A leucine on a helix of the target, the endodeoxyribonuclease RusA, sits among aromatic side chains from both chains of an antibody Fv. We follow that Fv through a series of mutations, comparing each variant with the parent, meaning the best design so far. Nothing here has been tested at the bench: all structures and binding effects are a model's predictions.

Target sequence: MHFYIDMKLPSLNEYINACRSSRYGGATFKAGIEDNIIHFIHKACLNKTLKPMGETPCELVITFFERTKKRDVDNIQSSVKFILDALQKAGILKNDSRRYVKQIYSTVKDADENRVLVEFANVE

Starting Fv: VH: EVQLQQSGGELAKPGASVKMSCKSSGYTSIHPFIHWAKQAAGAGLEWIGYIRLFDGYAAYNAAFKGKATLAADKSSSTAYMAAAALTSEDSAVYYCARDDYDEYSYWGQGTTLTVSS VL: DVLMTQAPLTLPVSLGDQASISCRSSQAVVDYDGENYLEWYLQKPGQSPALLIYKASNRLSGVPDRFSGSGSGTDFTLKISRVEAEDLGVYYCFQLEHFPFTFGGGTKLEIK

Co-folded model of the target and the binder:
């Protein structure tokens, strides 16, 4: 099972700046990003490439495709938090505890367009 | 067998509101999606949006934001579409369609809305 | 929004003829996996739309094999090899790659 997020996800620095901009800036920023990710999750469900995991544990393999080399890897990969929260909100994961998500593997690759690939691997 | 039963036709005056229903029966998945579409007389189909019955999460075509409001009642497996500030341009047949993770779309019979001038 | 343009708007045929309906999108409806998220529906007179073809070329179970879908990216075709009376109605293409999801304007298949 898999889905694509056809956008550039924010860096850690962008999220921190939103948190500092106003009392509700961080919560508004986070909610907006999660809604965008939920849209791509729902598209994948409607397209039959993704369904709820239920009680089945998994490993997540997350590939960040970056059009430029301007962002540090740790700032890019910090958006795993938004992806996990969106997966829970969309009902794909019951939660992100180690009972359900055994490992998260993330990599950054160069590409012609920004996107994120999220894949679900079985645990034996 | 899965069935979608839509509420009966509506006759409304301009400026009024309407609420129509779409009940899923026979079989219900964990996270069914209910789509809504509009078909004005002699016209094609327009996609309005979808709602998840499980949690009421809704997404809208921007053309229908402020016109249509989607709601869900999980306990009765029923989705609702409300429309406010009606005009003659809202006169149409409104369809609901059920989609889910393992099966492709199935459509209700439609609800005819007539807004008289 | 992705504009879906169908041609022709009206397609008169004799029973037994081959019919061909075109659908073109203003943006590619192919995803990164190479799948084309385009569907074909038939709305028979007085009925609700019914799905015929999903992912551009796959027939839904129970759809006769005289229906075939083809194309990729922005250019798609539905063919009916031998038109029968039950095939008459309005055909719609529908894309679900880009939000908001959009229908084509329809093609009415009717008897000459």

H: marks the antibody's heavy chain and L: its light chain, while residues without a prefix belong to the target. Numbering is sequential along each chain.

The leucine is Leu46, and H:Phe33, H:His35 and L:Phe101 all lean against it. His42 and Lys43 lie on the same helix. CDR-H3 meets the following loop, from Lys48 to Pro52, and CDR-L1 reaches the strand residues His2, Tyr4 and Arg115.

## Larger rings in CDR-H1 and CDR-H2

Q: What happens with H:Phe33 to Trp and H:Asp55 to Tyr?

A: Predicted binding is greatly reduced, and the model cannot place the antibody reliably. In the parent, H:Phe33 rests against His42, Cys45 and Leu46, while H:Asp55 only grazes Lys89. Tryptophan may be too bulky for that spot on the helix, but either mutation could be responsible.

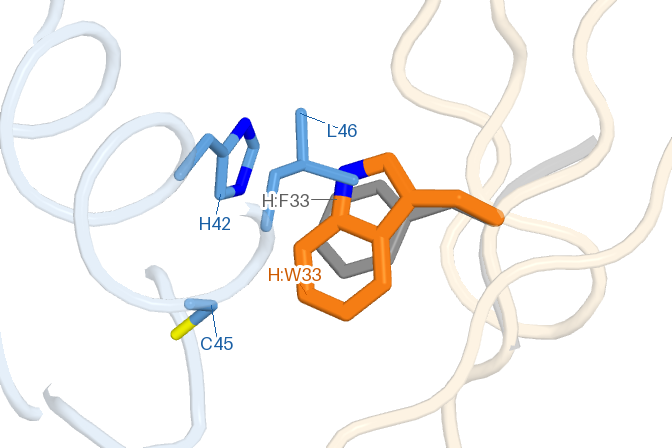
H:Phe33 to Trp beside His42, Cys45 and Leu46, with the old side chain gray, the new one orange and target residues blue. The close-ups each come from a single predicted structure, whose polar contacts are dashed; the description keeps to bonds found in a majority of the models.

## Small polar side chains

Q: How does the Fv fare with H:Asp100 to Thr and L:Tyr37 to Asn?

A: Predicted binding is improved. H:Thr100 keeps the hydrogen bond to Lys48, which uses the antibody's backbone and so needs no aspartate. L:Asn37 only brushes Asn47, where the tyrosine made fuller contact. Elsewhere, L:Lys55 gains a hydrogen bond to the backbone of Asn47, and H:Tyr57 to that of Asp35. Removing the ring may let the light chain settle differently, though neither mutation is tested alone. Both carry forward.

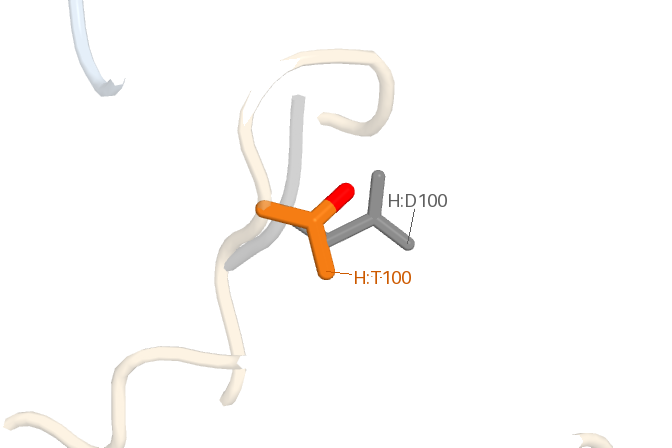
H:Asp100 to Thr, with no target residue near enough to be drawn.

## The two CDR3 loops

Q: What comes of H:Tyr101 to Ser with L:Glu97 to Ile?

A: The pair sharply reduces predicted binding and leaves no trustworthy pose. The parent's H:Tyr101 covers Cys45, Lys51 and Pro52, and L:Glu97 holds Lys43 through a salt bridge and a backbone hydrogen bond. Serine offers little packing surface and isoleucine has no charge, so either loss could matter.

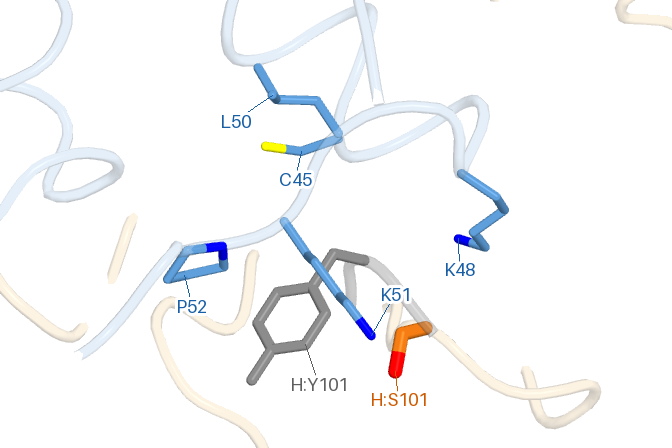
H:Tyr101 to Ser, laid onto the parent's pose near Cys45, Lys48, Leu50, Lys51 and Pro52.

## Beside the lysines

Q: What does H:Asp102 to Tyr do on its own?

A: It reduces predicted binding. The aspartate, which paired with Lys51 in the starting design, only skims Lys48 in this parent. Tyrosine lies against Lys51, and L:Asn37 moves onto Asn47, but H:His31 leaves Pro52 and H:Tyr57 loses its bond to Asp35. A negative charge may suit this lysine-rich loop even without a steady salt bridge.

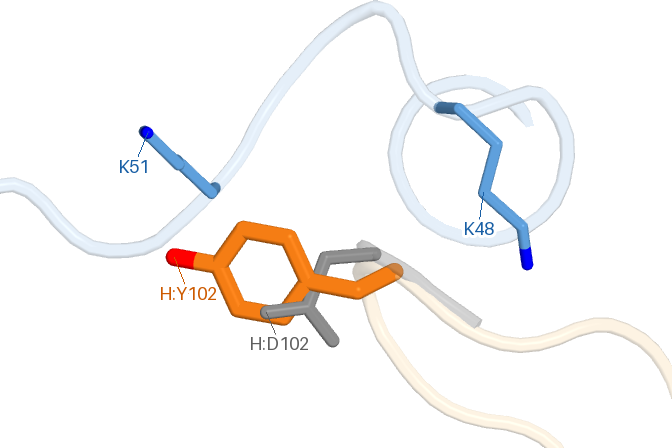
H:Asp102 to Tyr alongside Lys48 and Lys51.

## A leucine and a lysine

Q: What follows from H:Tyr50 to Leu and H:Thr100 to Lys?

A: Predicted binding is much reduced, with no dependable placement of the Fv. H:Tyr50 both touches His42 and hydrogen bonds to it, and leucine cannot make that side-chain bond. Lysine could keep the backbone bond at H:100, but brings positive charge toward Lys48. Both are plausible costs.

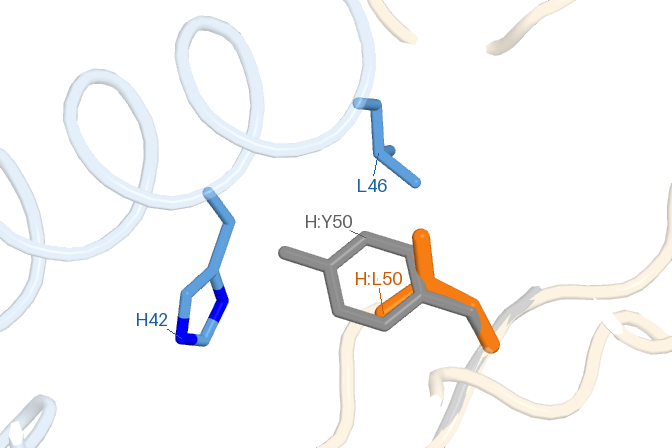
H:Tyr50 to Leu, superimposed on the parent's pose by His42 and Leu46.

## Along CDR-H2

Q: Where do H:Phe54 to His and H:Tyr57 to Ile lead?

A: To improved predicted binding. H:His54 reaches Gly91, whereas the phenylalanine had no lasting contact. H:Ile57 gives up the bond to Asp35 but keeps Ile38 and His42 and adds His39.

The neighbors shift too. H:Asp55 now hydrogen bonds to His42, the backbone of H:Ala58 bonds to His39, and H:Tyr50 touches Leu46. Meanwhile, H:Arg52 loses its bond to His42 and its packing against Ala90, and H:His31 leaves Pro52. Smaller side chains may let the loop sit closer to the helix, but the credit belongs to the pair, and both join the parent.

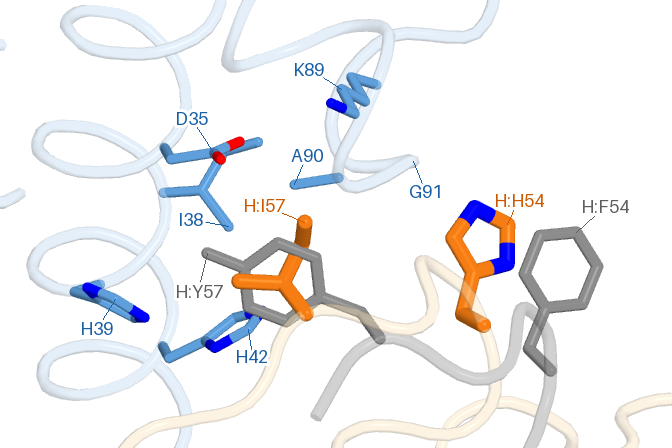
H:Tyr57 to Ile and H:Phe54 to His, with Asp35, Ile38, His39, His42, Lys89, Ala90 and Gly91.

## A threonine and a tryptophan

Q: What about H:Ala58 to Thr together with H:Tyr101 to Trp?

A: Predicted binding is essentially unchanged. H:Thr58 makes the same backbone bond to His39, and H:Trp101 covers Cys45, Lys51 and Pro52 just as tyrosine does. H:His31 also returns to Pro52. This patch seems to accept either large ring, and the parent stays.

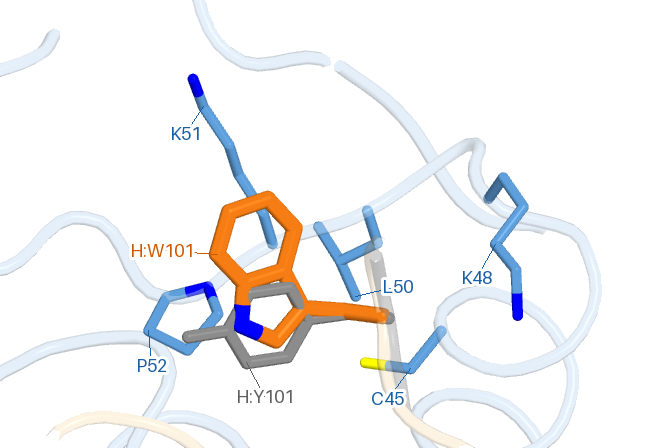
H:Tyr101 to Trp among Cys45, Lys48, Leu50, Lys51 and Pro52.

## Flexible side chains for rings

Q: How do H:Phe33 to Leu and H:His54 to Met turn out?

A: Together they greatly reduce predicted binding. H:Leu33 still meets His42 and Leu46 but misses Cys45, and H:Met54 makes only glancing contact with Ala90 and Gly91. H:Tyr50 also slips off Leu46, and H:Tyr101 off Cys45. H:Asp99 gains contact with Leu46 and a salt bridge to Lys48, and L:Asp33 bonds to Tyr4, but these apparently cannot offset looser packing along the helix.

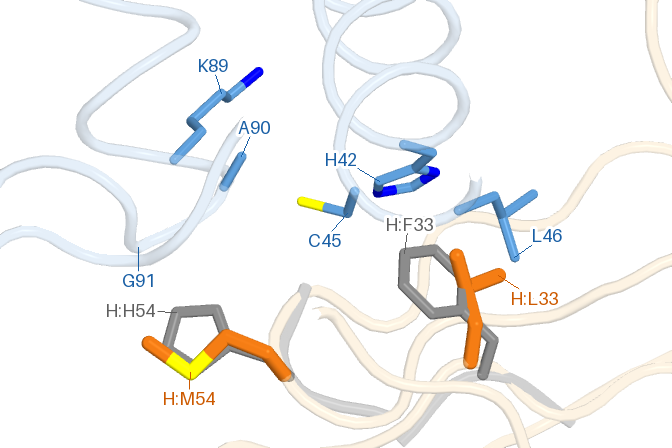
H:Phe33 to Leu and H:His54 to Met, with His42, Cys45, Leu46, Lys89, Ala90 and Gly91.

## A polar ring and a shorter acid

Q: What is the effect of H:Phe33 to His and L:Glu97 to Asp?

A: A large reduction in predicted binding, and the model settles on no convincing pose. Histidine puts a smaller, polar ring where phenylalanine meets the nonpolar Cys45 and Leu46. Aspartate keeps the charge but may fall short of Lys43. Their effects cannot be separated here.

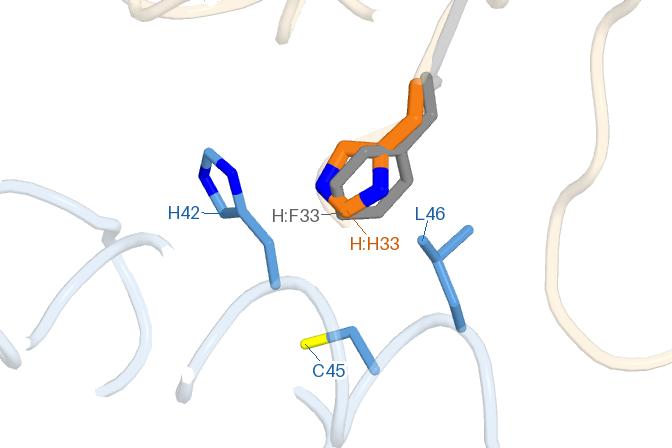
H:Phe33 to His, overlaid on the parent's pose next to His42, Cys45 and Leu46.

## One tyrosine out, another in

Q: How does the model respond to H:Tyr50 to Phe and L:Asp33 to Tyr?

A: Predicted binding is steeply reduced, and the pose becomes uncertain. Phenylalanine keeps a ring for His42 and Leu46 but lacks the hydroxyl that can bond to His42. In CDR-L1, a bulky ring replaces the aspartate that touches and hydrogen bonds to His2. Either polar contact may be important.

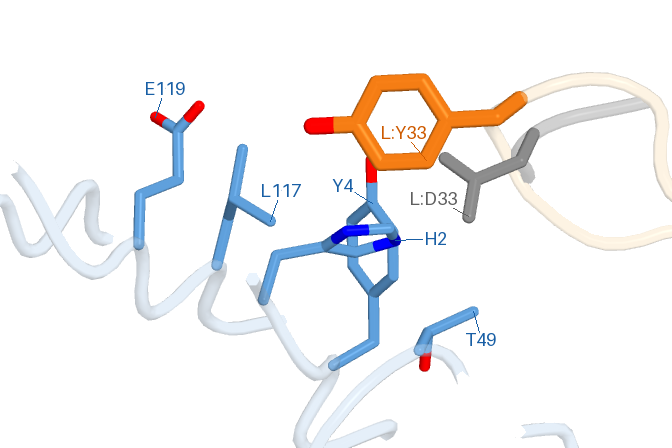
L:Asp33 to Tyr near His2, Tyr4, Thr49, Leu117 and Glu119.

## An added hydroxyl

Q: What does H:Phe33 to Tyr do alone?

A: Predicted binding is reduced. The ring still meets His42, Cys45 and Leu46, and L:Phe101 picks up Lys43. However, H:His54 leaves Gly91 and H:Asp55 loses its bond to His42. Making room for the hydroxyl may nudge CDR-H2 out of place.

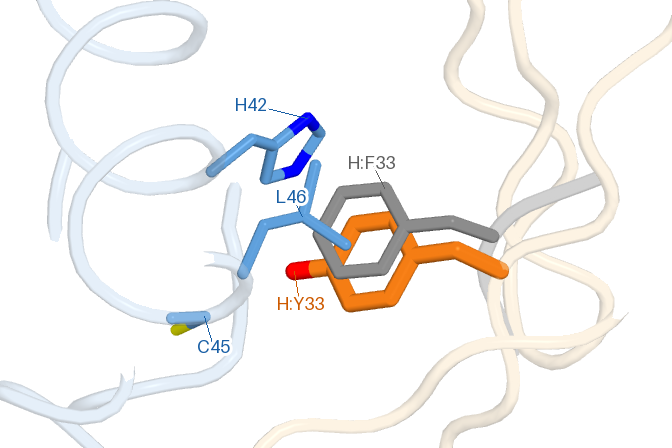
H:Phe33 to Tyr against His42, Cys45 and Leu46.

## The arginine in CDR-H2

Q: What results from H:Arg52 to Tyr?

A: This single mutation improves predicted binding. Tyrosine keeps the contact with His42 and gives up arginine's hydrogen bond to the backbone of Ala90. Farther off, H:Asp99 gains contact with Leu46 and a salt bridge to Lys48. A neutral ring may suit this histidine- and lysine-rich surface better than a flexible positive side chain, though the local contacts alone do not explain the gain. H:Tyr52 carries forward.

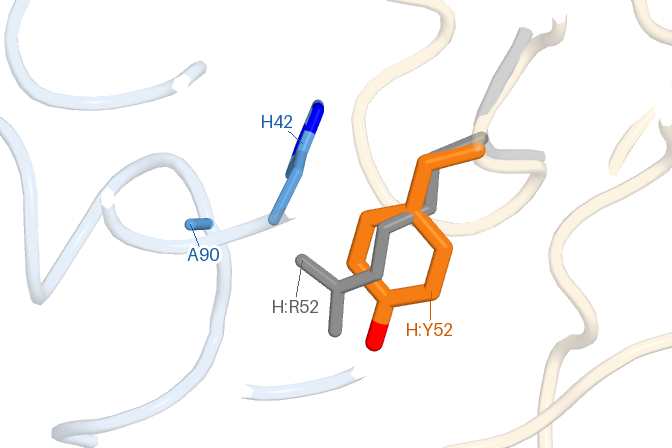
H:Arg52 to Tyr beside His42 and Ala90.

## Tyrosines on both chains

Q: What happens with H:Tyr101 to Leu and L:Tyr32 to Asp?

A: The variant has reduced predicted binding. H:Leu101 keeps Lys51 but loses Cys45 and Pro52. L:Asp32 still touches Tyr4 and forms a salt bridge with Arg115, yet drops the tyrosine's contact and hydrogen bond with Asp6. L:Asp33 also loses its packing against His2. The new charge pair seemingly does not make up for the surface the rings covered.

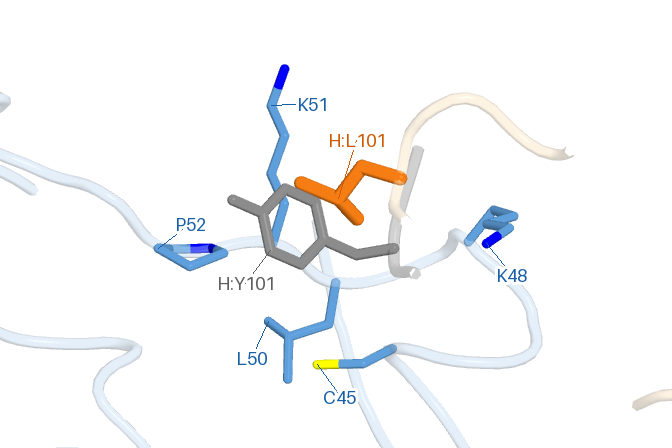
H:Tyr101 to Leu with Cys45, Lys48, Leu50, Lys51 and Pro52.

## One phenylalanine out, another in

Q: How does H:Phe33 to Leu fare alongside L:Asp31 to Phe?

A: Here predicted binding is reduced. L:Phe31 lies against Lys43 and Asn47, where the aspartate only grazed Asn47, and new contacts form with Phe3, His39 and Lys89. But H:Leu33 reaches only Leu46, H:His35 and H:Tyr50 both pull away from that leucine, and L:Tyr32 loses its bond to Asp6. Gains around the edge probably cannot repay a loosened center.

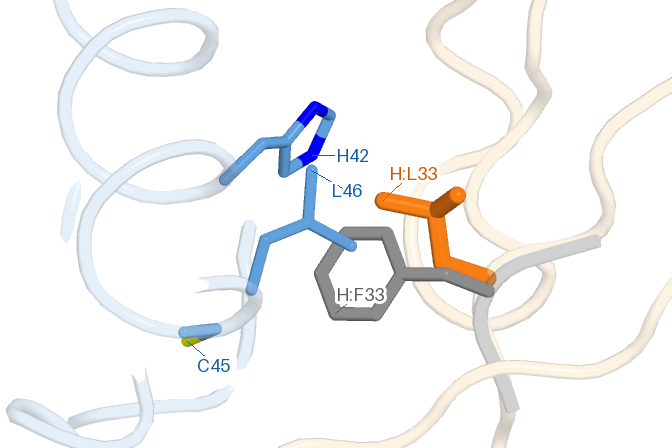
H:Phe33 to Leu facing His42, Cys45 and Leu46.

## What the predictions favor

The best design combines H:Arg52 to Tyr, H:Phe54 to His, H:Tyr57 to Ile, H:Asp100 to Thr and L:Tyr37 to Asn. Its predicted binding is greatly improved over the start, and its interface is modelled with confidence.

Final Fv: VH: EVQLQQSGGELAKPGASVKMSCKSSGYTSIHPFIHWAKQAAGAGLEWIGYIYLHDGIAAYNAAFKGKATLAADKSSSTAYMAAAALTSEDSAVYYCARDTYDEYSYWGQGTTLTVSS VL: DVLMTQAPLTLPVSLGDQASISCRSSQAVVDYDGENNLEWYLQKPGQSPALLIYKASNRLSGVPDRFSGSGSGTDFTLKISRVEAEDLGVYYCFQLEHFPFTFGGGTKLEIK

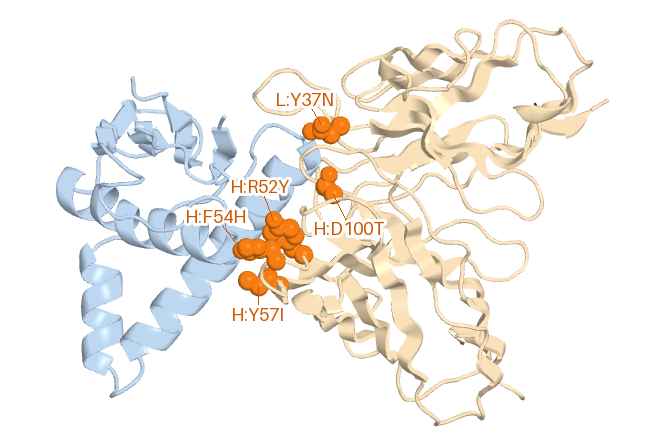
The whole final complex, with the target pale blue, the binder pale orange and side chains that differ from the start as orange spheres.

At the center, the predictions favor aromatic cover for His42, Cys45 and Leu46. Phenylalanine is preferred at H:33, where every variant with a replacement fares worse, although only tyrosine is tested alone. H:His35, H:Tyr50 and L:Phe101 complete the setting for Leu46. His42 takes hydrogen bonds from H:Tyr50 and H:Asp55, and is better served by tyrosine than arginine at H:52. Nearby, H:His54 and H:Ile57 are favored as a pair.

Around that center, the model favors a large ring at H:101 over Cys45, Lys51 and Pro52, and acids near the lysines: H:Asp99 for Lys48, L:Glu97 for Lys43 and H:Asp102 beside the loop. L:Tyr32 and L:Asp33 hold the strands, while H:58 and H:100 bond through their backbones and accept threonine.

The changes to avoid, judging partly from paired mutations, are shrinking the ring at H:101, removing the hydroxyl at H:50, adding positive charge near Lys48, and trading the fit around Leu46 for extra contacts at the rim.